# Editing a minibinder against a P-II nitrogen regulator

An exposed β-strand poses a particular chemical problem: its backbone offers hydrogen bonds that water already satisfies, so a binder must replace them while also accommodating the greasy and charged side chains nearby. Here that strand belonged to a P-II family nitrogen regulator from a Planctomycetota bacterium, and the binder had 68 residues.

Target: MPLHWFLAGRCADVSLRFEAIVRPQKAEQLCIALSDTDMVRALQAIECQGSGTRSPTAGSEADLLPKVALTGIIEDDDAEAVLEILRHHASTGRRGDGKIFLSRVVSES

Starting binder: SYRWVDMTLEEVEKYAKEEGYKMEVEKEGEEDDSVTVILRDSKGKIVAAAGWINDDEKSFKFGVPVEQ

Here is the predicted structure of the unmutated complex.
Amino acid sequence: MPLHWFLAGRCADVSLRFEAIVRPQKAEQLCIALSDTDMVRALQAIECQGSGTRSPTAGSEADLLPKVALTGIIEDDDAEAVLEILRHHASTGRRGDGKIFLSRVVSES
Amino acid sequence: SYRWVDMTLEEVEKYAKEEGYKMEVEKEGEEDDSVTVILRDSKGKIVAAAGWINDDEKSFKFGVPVEQ
């Protein structure tokens, strides 16, 4: 039985990419929590400016809050758990805590 | 391919109904300060999700397929 037909079926169901913009003080604990679950592949953390529009030489008096962009690949069956971890750990109760995105990884023909 | 569109919660709900997705919403805070939505297909698999956490804009950056 050729191995490639198993892979084709699995590719149809497999992966979501998440992206979360969070406060730096939450990023480390999020990375630890996500790594400990063993659900996330290719986890990256990149320091950036909080507004996004300030990442280049944007105005210096706007939001000066540093942020971290976390990205990773997860199975769709794990998405609810990952979303809960992200939502739970990112909140401080202050304005501008973050945003979360998930989308299916695009299949290529 | 995806394009990012700004959508309110109500607009995401309308999109989900038109596409036949099941929409799940989690809200926290008294004024919807934090909201997460999950869209699932008829098999229960997640198609997309988005959320904000203590956000003043109260809108999602939602990715929709270009081919829809």

All structures and binding outcomes here were computed, and none was measured.

At the start, the binder's fourth strand paired with the target's backbone from Asp97 to Leu102, while its third strand reached a target helix carrying Glu80 and Arg87. Each step edited the best design so far, called the reference.

Step 1. Binder Ala48 to Thr was compared with the reference, and its predicted binding was better. In the fourth strand, alanine had only grazed target Leu102, whereas threonine hydrogen-bonded to that residue's backbone. A small hydroxyl-bearing side chain probably suited this strand edge. The edit was kept.

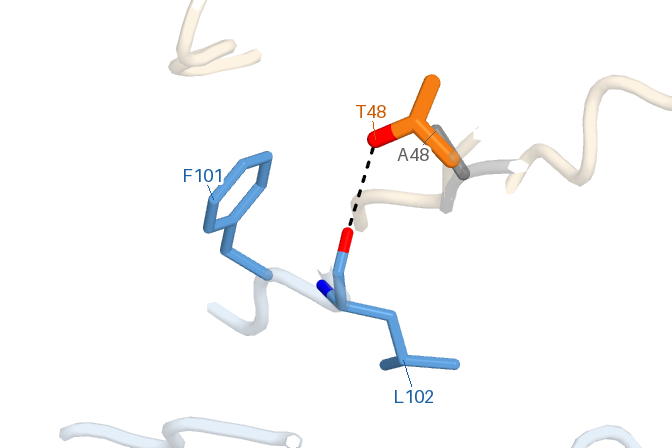
Binder Ala48 to Thr near target Phe101 and Leu102, with the old side chain gray, the new one orange and target residues blue. Dashes in these pictures mark polar contacts in a single prediction; the text counts only contacts that most of the models share.

Step 2. With binder Ser34 changed to Asp, the design was predicted to bind far more loosely. Both side chains rested against target Arg87 from the third strand, but aspartate formed no salt bridge, and binder Thr36 lost its packing on target Leu83. These contacts hardly explained so large a drop. The edit was discarded.

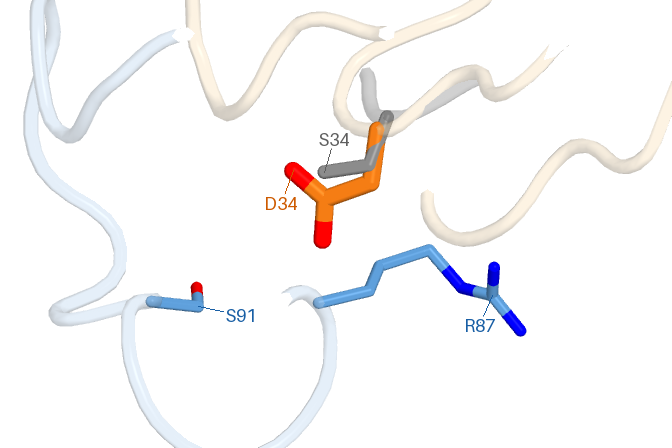
Binder Ser34 to Asp, with target Arg87 and Ser91.

Step 3. The expected effect on affinity of binder Thr48 to Leu with Ala50 to Gly was detrimental. Leucine could not make threonine's hydrogen bond to target Leu102. Position 50 stayed marginal to the interface, though glycine may have loosened the strand. Either edit could have been responsible, and neither was kept.

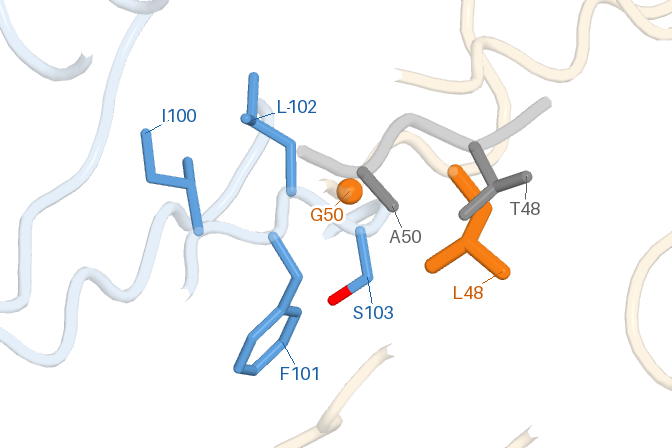
Binder Thr48 to Leu and Ala50 to Gly, with target Ile100, Phe101, Leu102 and Ser103.

Step 4. Binder Gly51 to Ala was judged about equal to the reference in predicted binding. The backbone hydrogen bond to target Ile100 survived, and the added methyl group packed against that residue. There was apparently room for it but no net reward, so glycine stayed.

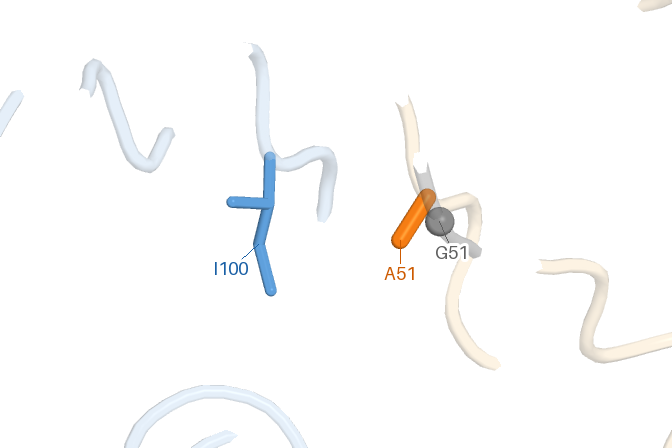
Binder Gly51 to Ala, with target Ile100.

Step 5. Carrying Ile53 to Val and Ser59 to Met, the binder was expected to hold the target more loosely. Valine preserved the backbone pairing but no longer packed on target Gly98 and Ile100, while position 59 kept its hydrogen bond to target Lys99. Poorer filling was a plausible cause, though methionine could not be excluded. Both edits were dropped.

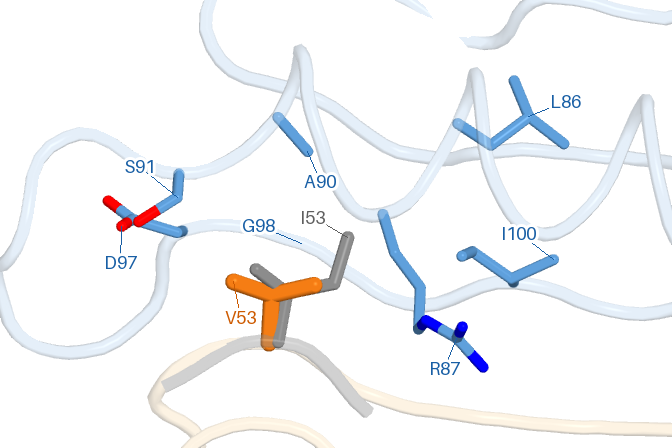
Binder Ile53 to Val, with target residues including Arg87, Ser91, Gly98 and Ile100.

Step 6. For binder Ser34 to Asp with Ser59 to Ile, the computed effect on affinity was strongly detrimental. Aspartate again lay against target Arg87, and position 59, in the fifth strand, lost its hydrogen bond to target Lys99. Aspartate alone had caused a large drop in step 2, so isoleucine's share was unclear. The reference stood.

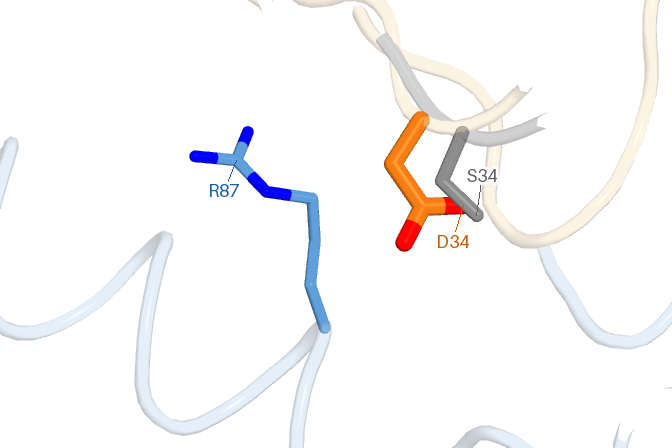
Binder Ser34 to Asp, with target Arg87.

Step 7. Set against the reference, binder Glu28 to Ser with Lys61 to Arg gave worse predicted binding. Serine gave up the second strand's salt bridge to target Arg87, while arginine packed on target Phe101, which lysine had only brushed. The lost charge pair may have outweighed that gain. Neither edit was retained.

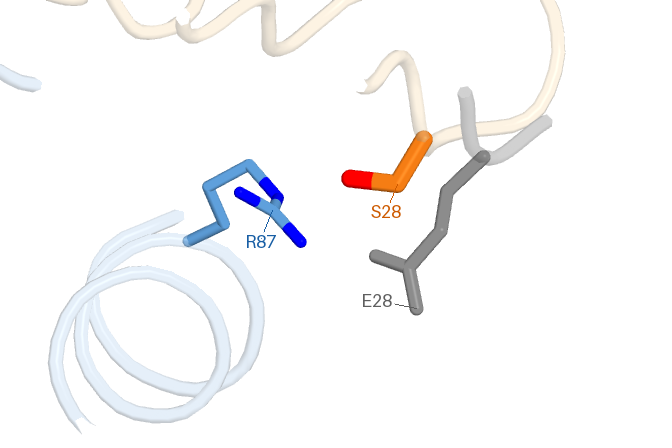
Binder Glu28 to Ser, with target Arg87.

Step 8. With Glu24 to Thr and Lys45 to Phe in place, the binder was predicted to bind more tightly. Binder Glu24 had sat near target Glu80, and Lys45, in a loop, near target Arg104, each facing its own charge. Threonine made no lasting contact, while phenylalanine packed on target Val14. Binder Asp41 also regained a salt bridge to Arg104. Reduced repulsion and new hydrophobic contact could both have helped, and the edits were carried forward together.

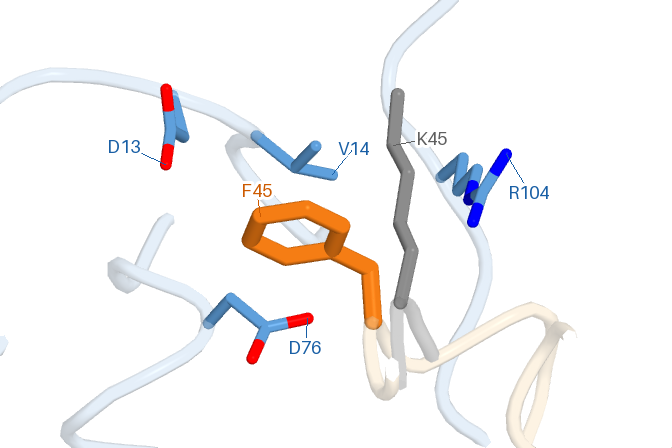
Binder Lys45 to Phe, with target Asp13, Val14, Asp76 and Arg104.

Step 9. The modelled effect of binder Gly51 to Trp on affinity was severely detrimental. Tryptophan kept the backbone bond and packed on target Leu86, Arg87, Ala90 and Ile100, but binder Ile38 lost contact with target Glu80 and Leu83. Where alanine had fitted, the bulky ring probably pushed binder and helix apart. Glycine remained.

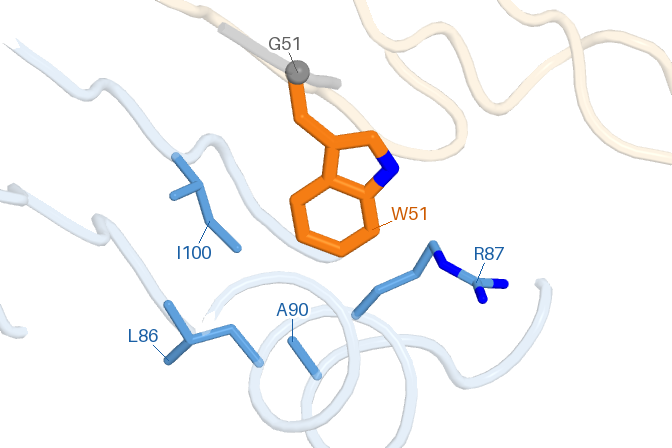
Binder Gly51 to Trp, with target Leu86, Arg87, Ala90 and Ile100.

Step 10. Binder Ile53 to Thr was judged far worse than the reference in predicted binding. Isoleucine had packed on target Ser91, Asp97, Gly98 and Ile100, but the threonine variant could not be placed reliably on the target. Together with the valine result, this suggested a need for isoleucine's hydrophobic bulk. The edit was rejected.

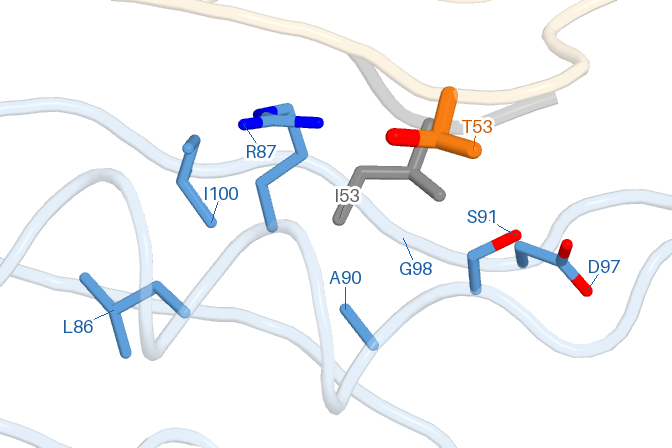
Binder Ile53 to Thr, with target residues including Ser91, Asp97, Gly98 and Ile100.

Step 11. Once binder Val47 became Tyr, the design was expected to bind far more loosely. Valine, in the fourth strand, had only skimmed target Ser103 and Arg104. Tyrosine yielded no trustworthy complex, so there were no new contacts to explain the loss. Valine stayed.

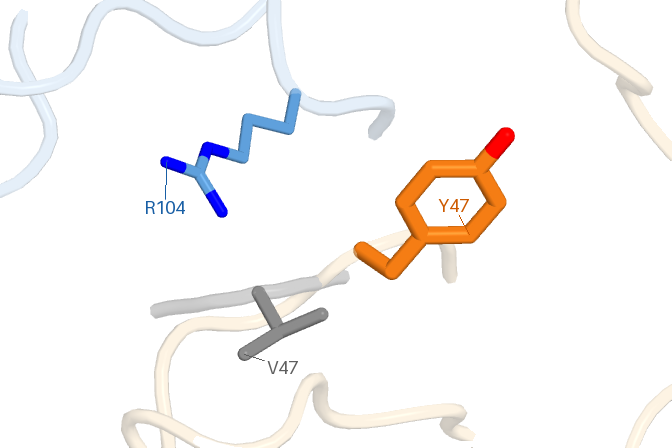
Binder Val47 to Tyr, with target Arg104.

Step 12. The predicted effect on affinity of binder Lys58 to Glu with Gly63 to Lys was beneficial. Loop position 58 made no persistent target contact before or after. In the fifth strand, Gly63 had scarcely reached target Phe101, whereas lysine packed on target Ser103. That packing may have helped, but the edits were not tested separately. Both entered the reference.

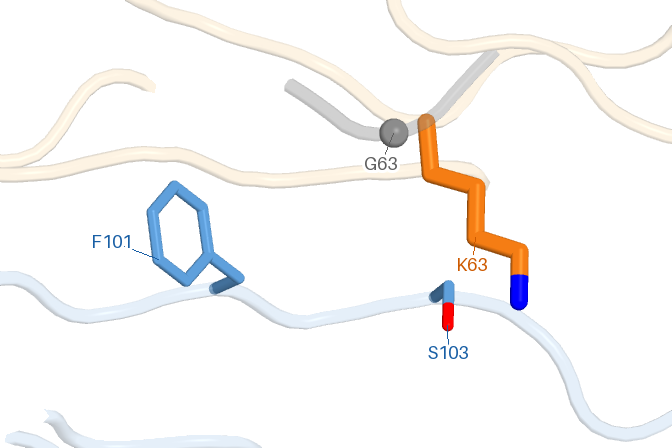
Binder Gly63 to Lys, with target Phe101 and Ser103.

Step 13. Binder Tyr2 to Trp matched the reference, roughly, in computed binding. The first-strand ring moved from target Val106 to target Arg104, apparently trading one packing surface for a comparable one. Tyrosine was retained.

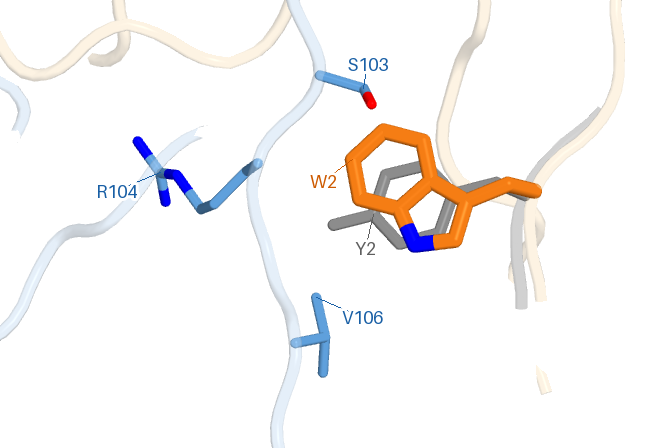
Binder Tyr2 to Trp, with target Ser103, Arg104 and Val106.

Step 14. With binder Val47 changed to Asn, predicted binding was looser. The backbone hydrogen bond that position 47 now made with target Arg104 persisted, but binder Lys63 lost its packing on target Ser103. Since tyrosine had also fared poorly, valine's compact, branched shape may have been what suited this spot. The edit was set aside.

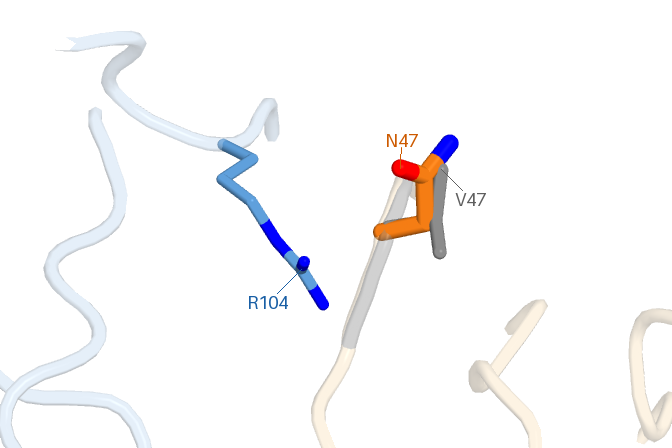
Binder Val47 to Asn, with target Arg104.

Step 15. The expected effect of binder Trp52 to Val on affinity was beneficial. Tryptophan had packed on target Lys99, while valine made only glancing contact with it and Gly98. The contacts did not explain the gain, though valine's preference for β-strands may have steadied the pairing strand. The edit was kept.

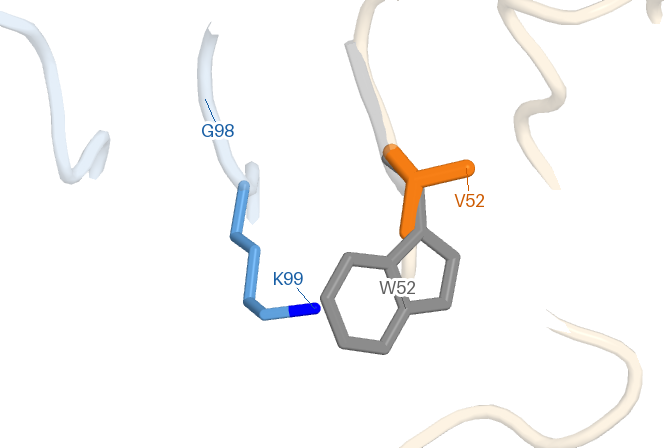
Binder Trp52 to Val, with target Gly98 and Lys99.

Step 16. Binder Glu28 to Tyr with Lys63 to Glu was judged worse than the reference in predicted binding. Tyrosine packed on target Arg87 but forfeited the salt bridge, and Glu63 largely lost contact with target Ser103. The edits also removed like-charge approaches to target Glu84 and Arg17, which apparently did not compensate. Both were discarded.

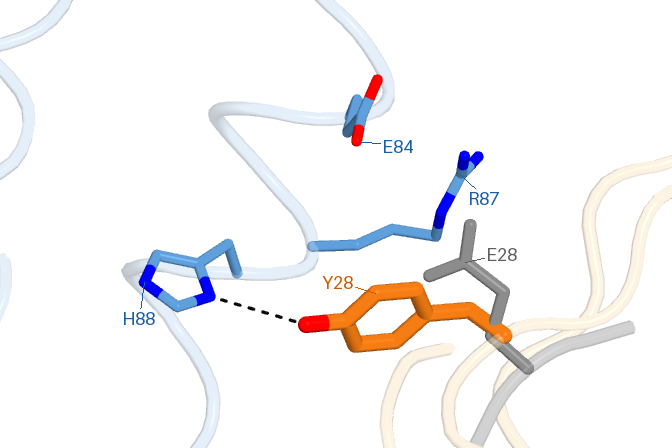
Binder Glu28 to Tyr, with target Glu84, Arg87 and His88.

The best design came from step 15 and carried Glu24 to Thr, Lys45 to Phe, Ala48 to Thr, Trp52 to Val, Lys58 to Glu and Gly63 to Lys. Its predicted binding was far better than the starting binder's, and its interface was modelled with confidence.

Final binder: SYRWVDMTLEEVEKYAKEEGYKMTVEKEGEEDDSVTVILRDSKGFIVTAAGVINDDEESFKFKVPVEQ

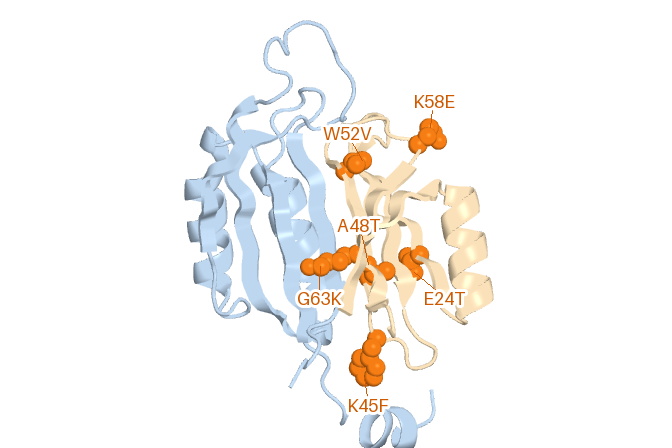
The final complex, with the target pale blue, the binder pale orange and side chains that differ from the start as orange spheres.

For this target, the predictions favored a binder strand, positions 47 to 53, paired with the target's backbone from Asp97 to Arg104. It did best with valine at 47 and 52, a hydrogen-bonding threonine at 48, glycine or alanine at 51 and hydrophobic isoleucine at 53. Around that strand, binder Asn54 hydrogen-bonded to target Ser91 and Asp97, and acidic binder side chains met target Arg87, Arg95 and Arg104. Paired edits gave more tentative support to binder Glu28 beside Arg87, Phe45 against Val14, Lys63 against Ser103 and a neutral residue at 24.

The predictions disfavored aspartate at binder position 34, tyrosine or asparagine at 47, a bulky ring at 51 and a smaller, polar side chain at 53.